The surface this nanobody covers is a patch of beta strands and adjoining loops on an (S)-ureidoglycine aminohydrolase cupin domain-containing protein from Alphaproteobacteria.

Target: MVGEPKHRTWNVEDDGEGTYAGLWESTPGEWRIEYDEWEFCHIISGEGTVTHDDGTTLRYGPGDAFVLRPGFRGTWRVDLTTRKHYVIRT

Starting nanobody: QVQLVESGGGLVQAGGSLRLSCAASGFTSSFKSSGWYRQAPGKEREFVAAIRWDGGRTYYADSVKGRFTISRDNAKNTVYLQMNSLKPEDTAVYYCAVSLMPSGRMTGPADYWGQGTQVTVSS

Predicted starting complex, target first:
């Protein structure tokens, strides 16, 4: 983990059956991500990069949307404090 | 309001064992995962182990697999790290951490951190 990123999470939906939705925020930093679930991300504000272990890179900014799927392994780097909506299926 | 208190750190000889504890208080019903990170002098904080609250699935850094075991006691809101076969390179401050983020984020930064407990492994 690079830097001292600080996270805040506000779950709005938690149905007890593996569906979650909410808001999330992180200050700048970089960490590994390993997904066993499906996650839709809609970026409200901020800038950063999501990099797959194969080197494939997605740079995001405000208004961007993307999905992370089961089996994704890589890193998330926040360059400007990022806030997103998410929906997660486990 | 959320408080995480680590205990169980100390000095141990190489090959020895320690058990770290992390007692949580506050709004623990919102926790999605708990874990341990460590930071050696002059190094960045690194992930050690995590456990999900919603099924008990565990995750380990490669450097500790087979030697460390994370577990939890839900009745006490306490997470444990059993550290066996300790090496001098395991010397660090160990931090307890809690995430409110649903399960896809086991190895990332946490929403809450403890103050840390020192583990020193001598040769």
């Amino acid at each position: 983990m690079v830097g001292e990123p600080k996270h805040r999470t506000w779950n709005v939906e938690d149905d007890g059956e593996g569906t979650y939705a909410g808001l999330w925020e992180s200050t700048p930093g970089e960490w590994r991500i390993e997904y066993d679930e499906w996650e839709f991300c809609h970026i409200i504000s901020g800038e950063g990069t999501v990099t797959h272990d194969d080197g494939t890179t997605l740079r995001y900014g405000p208004g961007d949307a993307f999905v992370l799927r089961p089996g994704f392994r890589g890193t998330w780097r926040v360059d400007l404090t990022t806030r997103k909506h998410y929906v997660i299926r486990t | 309001q959320v408080q995480l208190v680590e205990s169980g750190g100390g000095l141990v000889q190489a090959g020895g064992s320690l058990r770290l504890s992390c007692a949580a208080s506050g709004f623990t019903s919102s926790f999605k995962s708990s874990g341990w990170y460590r930071q050696a002098p002059g190094k960045e904080r690194e992930f050690v182990a995590a456990i999900r609250w919603d099924g008990g699935r565990t995750y380990y850094a490669d450097s500790v697999k087979g030697r460390f075991t994370i577990s939890r006691d839900n009745a006490k809101n306490t997470v444990y790290l059993q550290m066996n076969s300790l090496k001098p390179e395991d010397t660090a401050v160990y931090y307890c951490a809690v995430s409110l983020m649903p399960s896809g984020r086991m190895t990332g930064p946490a929403d809450y951190w403890g103050q840390g407990t020192q583990v020193t492994v001598s040769s």

Numbering runs sequentially along each chain, without an antibody scheme. The patch mixes aromatic target residues (Y20, W24, W31, Y86) with acidic ones (D14, D36, E37, E39). Structures and outcomes here are all computed, with a model rather than an experiment judging each design. Every mutation is in the nanobody and is tested against the template, the best design so far.

## Design 1: L100V/S103R

Problem: What does L100V/S103R do in CDR3?

Solution: The modelled interface deteriorates. In the template, L100 rests on target T9 and hydrogen-bonds through its backbone to N11, while S103 only grazes E37. The variant has no reliable pose, so neither the shorter valine nor the bulky arginine can be singled out.

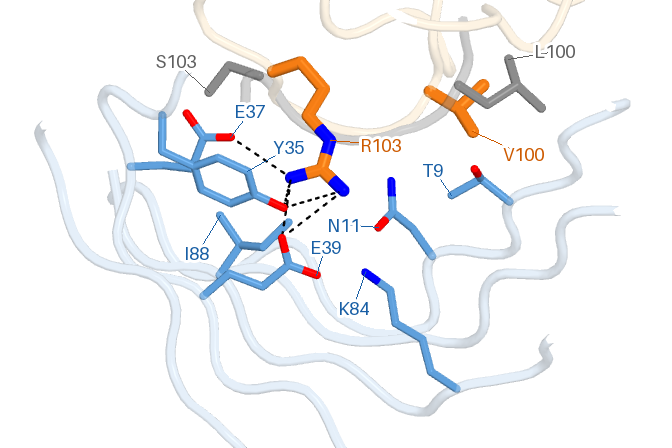
L100V/S103R near target T9, N11 and E37, with old side chains gray, new ones orange and target residues blue. Only one of the repeated predictions is pictured each time, with dashes for its possible hydrogen bonds; the text goes by what most predictions agree on, which may be fewer bonds.

## Design 2: Y59M

Problem: How does Y59M fare in CDR2?

Solution: Predicted affinity is essentially unchanged. Methionine gives up the tyrosine's hydrogen bond to target D36 and lies against E34 instead, apparently an even trade. The template keeps Y59.

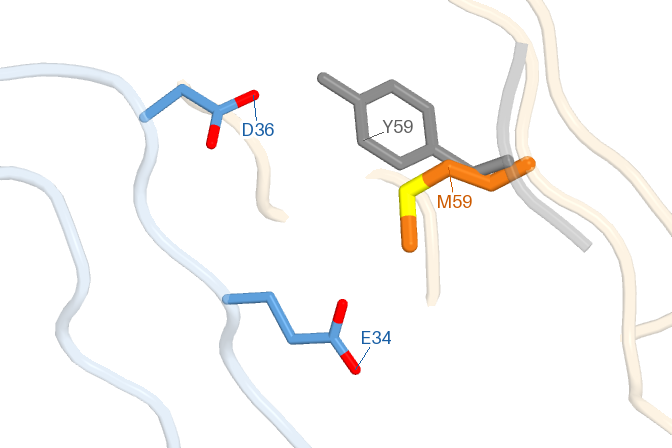
Y59M with target E34 and D36.

## Design 3: P102E/G104S

Problem: What follows from P102E/G104S in CDR3?

Solution: Predicted affinity falls sharply. P102 nestles among target N11, Y20, Y86 and I88, and the G104 backbone hydrogen-bonds to E37. The model cannot place the variant with confidence. A charge in proline's largely hydrophobic niche is a plausible cause, but this pair does not isolate it.

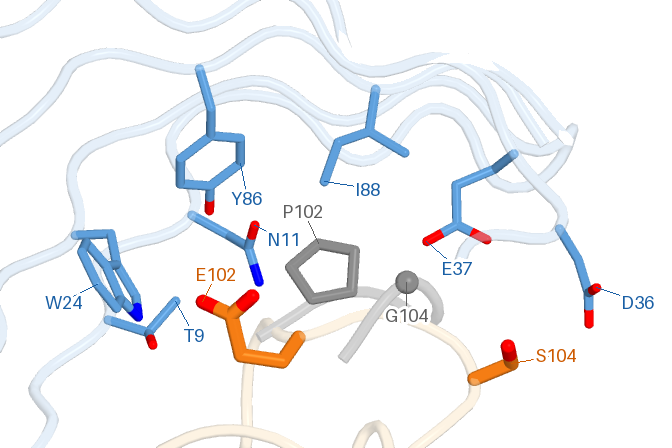
P102E/G104S near target N11, E37, Y86 and I88.

## Design 4: P109G

Problem: What is the effect of P109G, late in CDR3?

Solution: The modelled interface improves. Proline contacts target M1, P5, H7 and W31, whereas glycine merely brushes H7. Elsewhere, binder M101 gains packing with I88 and Y59 with D36, though T107 loses its hydrogen bond to the target's R32 backbone. Local contacts do not explain the gain; perhaps a more flexible loop settles better. P109G joins the template.

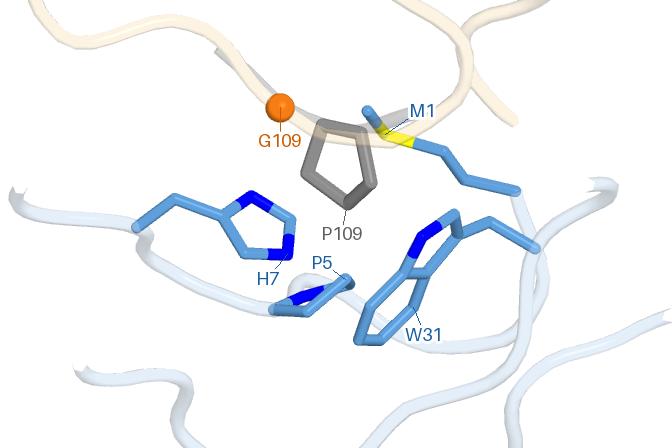
P109G with target M1, P5, H7 and W31.

## Design 5: G109N

Problem: What about G109N at the same position?

Solution: This design is predicted to bind more weakly. Asparagine adds hydrogen bonds to target H7 and W24, but binder K32 loses its packing against Y20, and M101 against I88. New bonds here may come at the expense of fit elsewhere. Glycine stays.

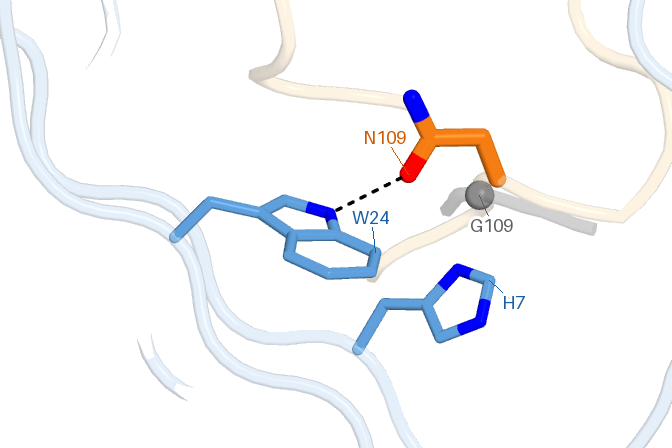
G109N with target H7 and W24.

## Design 6: K32F/L100A

Problem: How does K32F/L100A, spanning CDR1 and CDR3, perform?

Solution: Predicted affinity drops steeply. K32 forms a salt bridge with target D14 and leans on Y20, while phenylalanine finds no stable partner. A100 lies against H7 and R8, where leucine packed against T9. The pose shifts, and binder R57 loses its salt bridge to D36. Either mutation, or both, could be responsible.

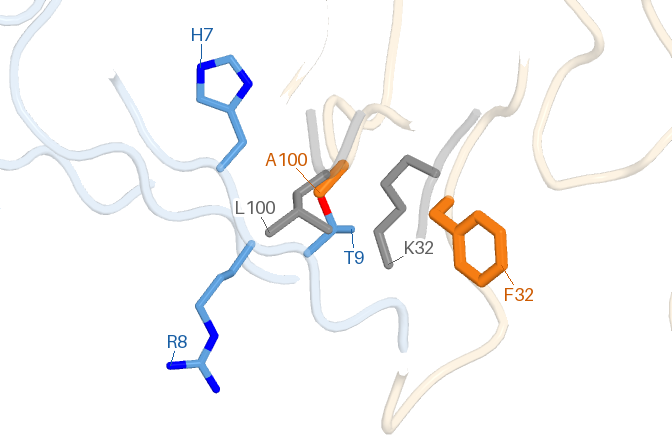
K32F/L100A, showing target H7, R8 and T9.

## Design 7: G108V

Problem: What does G108V do in CDR3?

Solution: Predicted affinity decreases. Glycine only skims target H7, and valine reaches W31. However, neighbouring T107 loses its backbone hydrogen bond to W31, and binder Y59 its packing with D36. Valine may restrict a backbone shape that glycine allows.

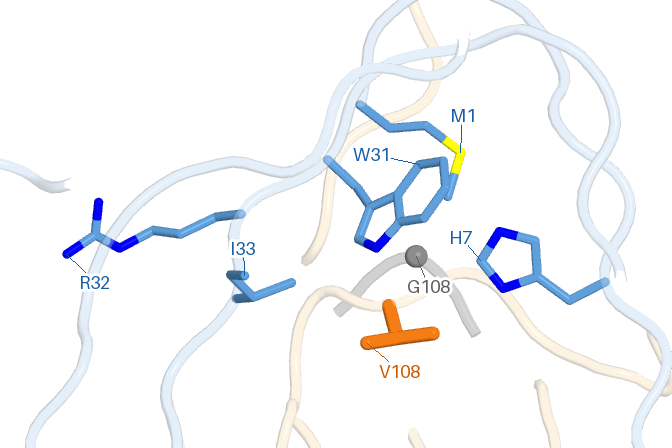
G108V near target H7, W31 and R32.

## Design 8: T107I/A110K

Problem: What comes of T107I/A110K, both in CDR3?

Solution: The modelled interface deteriorates markedly. Isoleucine lies against target R32 and E34, in place of threonine's backbone hydrogen bond to W31. Position 110 hardly reaches H7 as either alanine or lysine, and binder framework residue Y37 loses contact with M1. The two mutations' effects cannot be separated.

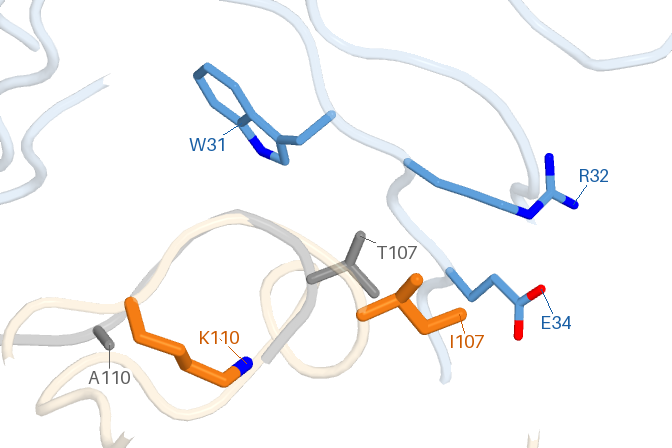
T107I/A110K with target W31, R32 and E34.

## Design 9: G104S

Problem: How does G104S fare on its own?

Solution: Predicted affinity rises. Serine loses glycine's backbone hydrogen bond to target E37 and has no lasting contact of its own, so the benefit looks indirect. Binder P102 regains Y86, S103 meets Y35, and framework E44 hydrogen-bonds to the G3 backbone, although Y59 lets go of D36. G104S enters the template. This also casts suspicion on P102E in design 3, though the template differed there.

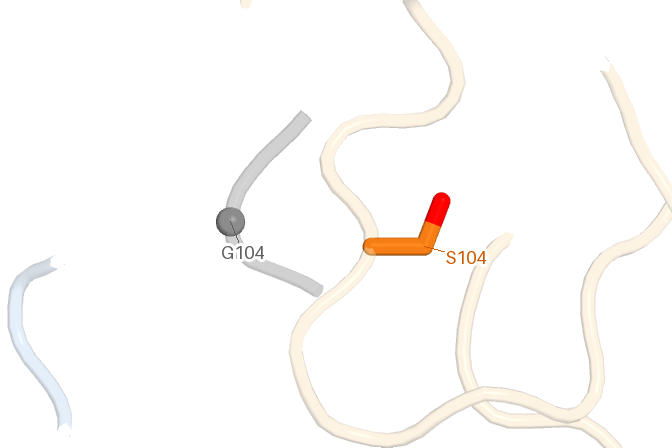
G104S, with no target residue close enough to be drawn.

## Design 10: A110E

Problem: What happens with A110E in CDR3?

Solution: The design is predicted to bind much more weakly. Like alanine, glutamate scarcely contacts target H7, so local contacts offer little explanation. Binder T107 and G109 gain hydrogen bonds to H7, while the salt bridge from binder K32 to D14 and framework contacts with M1 and G3 disappear. The larger, charged residue may disturb how the loop sits.

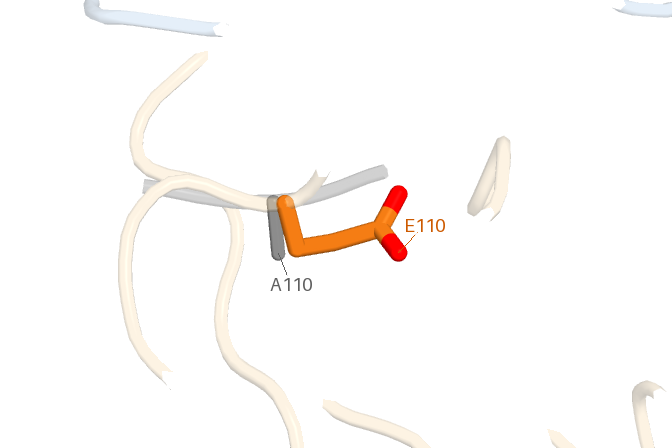
A110E, with no target residue near enough to show.

## Design 11: M101K

Problem: What does M101K change in CDR3?

Solution: Predicted affinity holds roughly steady. Lysine's long hydrocarbon stem keeps methionine's packing against target T9, W24 and Y86 and adds I88, while its tip forms a salt bridge with E39. But it also nears the positive K84, and binder S103 loses contact with Y35 and E39. Gains and costs seem to cancel, and the template retains M101.

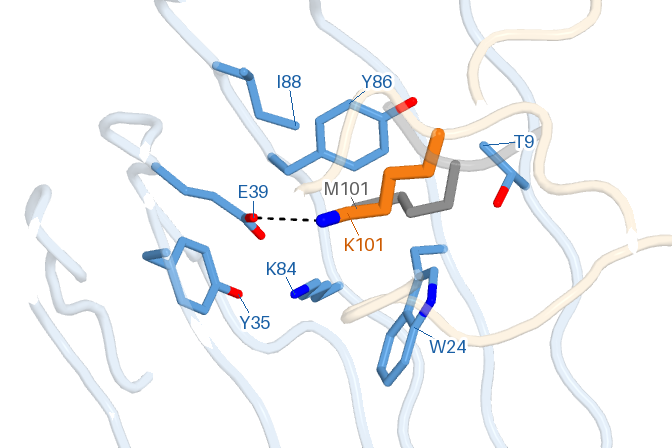
M101K with target T9, W24, E39, K84, Y86 and I88.

## Design 12: L100N/T107G

Problem: How does the CDR3 pair L100N/T107G perform?

Solution: Predicted affinity falls. Asparagine still packs against target T9 and adds hydrogen bonds involving the T9 backbone and N11. Glycine loses the hydrogen bond that T107 makes to the target's R32 backbone in this template, and only grazes W31 and R32. This design alone cannot divide the blame.

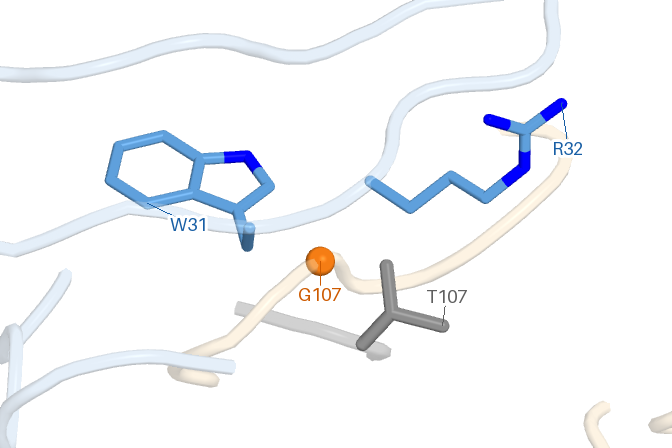
T107G with target W31 and R32.

## Design 13: T107G

Problem: What does T107G do by itself?

Solution: The modelled interface deteriorates. The hydrogen bond to the target's R32 backbone goes again, and a new salt bridge from binder R52 to E37 evidently does not compensate. T107G is therefore enough to cause a decline on this template, without L100N.

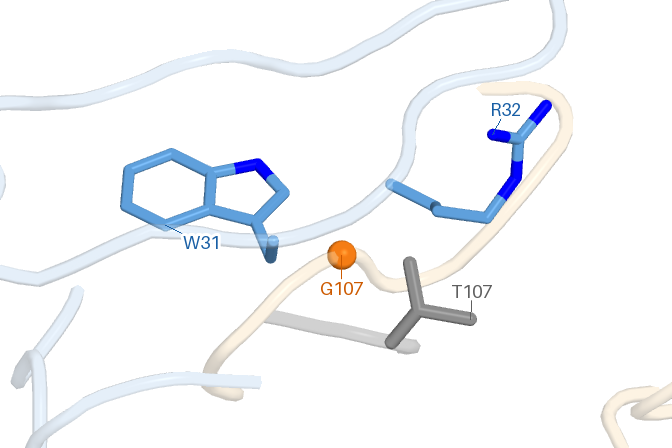
T107G beside target W31 and R32.

## Design 14: G108A

Problem: What is the effect of G108A in CDR3?

Solution: Predicted affinity decreases greatly. In this template, the G108 backbone hydrogen-bonds to target H7; with alanine, no dependable pose emerges. Since valine also fared worse, the loop probably needs glycine's backbone freedom or its lack of a side chain.

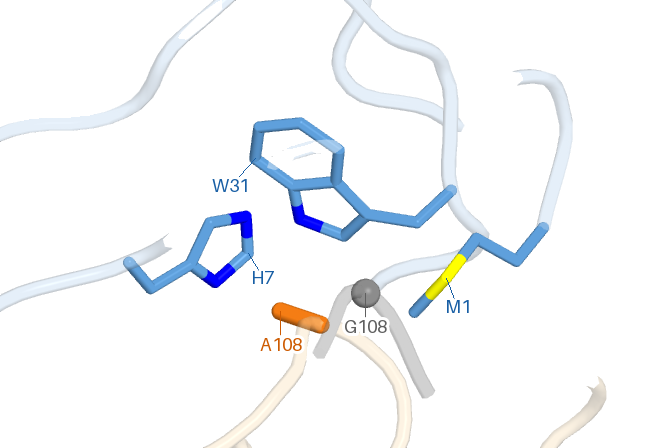
G108A near target M1, H7 and W31.

## Design 15: M101K/T107G

Problem: What happens when the mutations are combined as M101K/T107G?

Solution: The design is predicted to bind more tightly. K101 again packs against target T9, W24, Y86 and I88 and pairs with E39. This time G107 makes a backbone hydrogen bond to W31, replacing threonine's bond to R32. Alone, M101K is neutral and T107G is harmful, so the gain belongs to the combination. Perhaps glycine lets the loop adjust around the lysine. Both are carried forward.

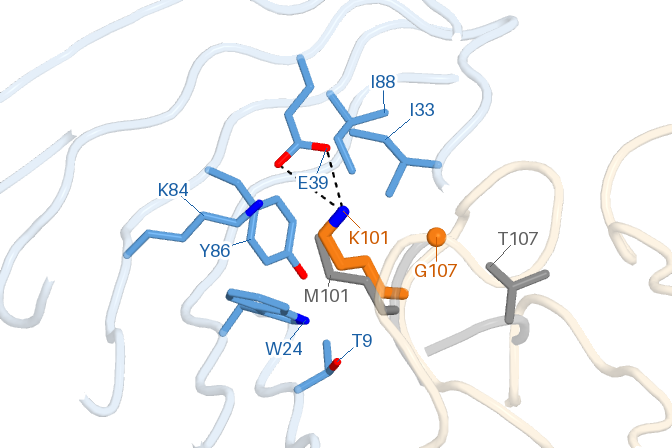
M101K/T107G with target T9, W24, E39, Y86 and I88.

## Design 16: P102A

Problem: How does P102A fare in CDR3?

Solution: Predicted affinity falls a long way. P102 sits against target Y20 and I88, and the alanine variant cannot be confidently placed. Even a small nonpolar replacement falls short, suggesting that proline's ring supplies packing, backbone rigidity or both. The template keeps P102.

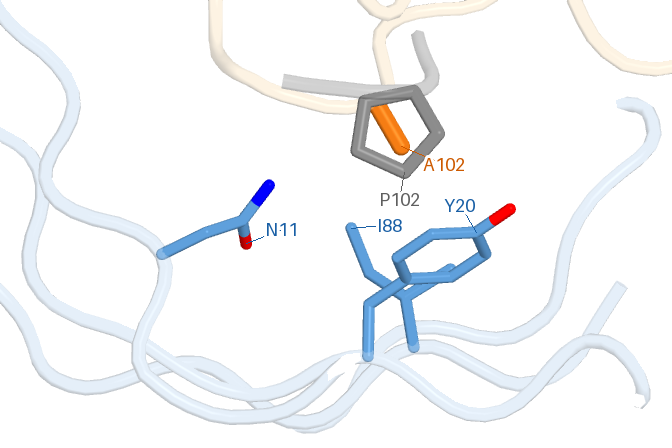
P102A near target N11, Y20 and I88.

## What this target wants

The best design overall is design 15, which carries M101K/G104S/T107G/P109G and is predicted to bind far more tightly than the starting nanobody.

Final nanobody: QVQLVESGGGLVQAGGSLRLSCAASGFTSSFKSSGWYRQAPGKEREFVAAIRWDGGRTYYADSVKGRFTISRDNAKNTVYLQMNSLKPEDTAVYYCAVSLKPSSRMGGGADYWGQGTQVTVSS

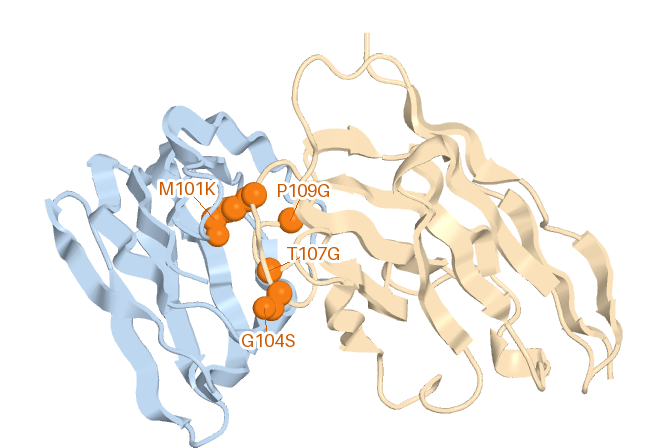
The final complex, with the target pale blue, the binder pale orange and side chains that differ from the start as orange spheres.

The predictions favor a CDR3 that fills the target's aromatic patch. That means proline at binder position 102, against Y20 and I88, and a long side chain at 101, across T9, W24 and Y86. Lysine there also reaches E39, but pays off only alongside G107. Binder L100 and D111 hold target T9, although no design tests either alone.

Further along the loop, the predictions favor serine at 104, which hydrogen-bonds to target D36 and E37 in the final model. They also favor glycine at 108 and 109, alanine at 110, and glycine at 107 when K101 is present. The backbones of G107 and G108 bond to target W31 and W24, respectively.

Around this core, positive binder residues meet target acids: K32 with D14, R52 with E37, R57 with D36 and R105 with E34. The framework covers target M1 and V2, and binder position 59 tolerates tyrosine or methionine.

The models argue against replacing P102, adding a side chain at 108, putting proline or asparagine at 109, or placing glutamate at 110. On this surface, a new local contact appears to be worth less than a loop that fits as a whole.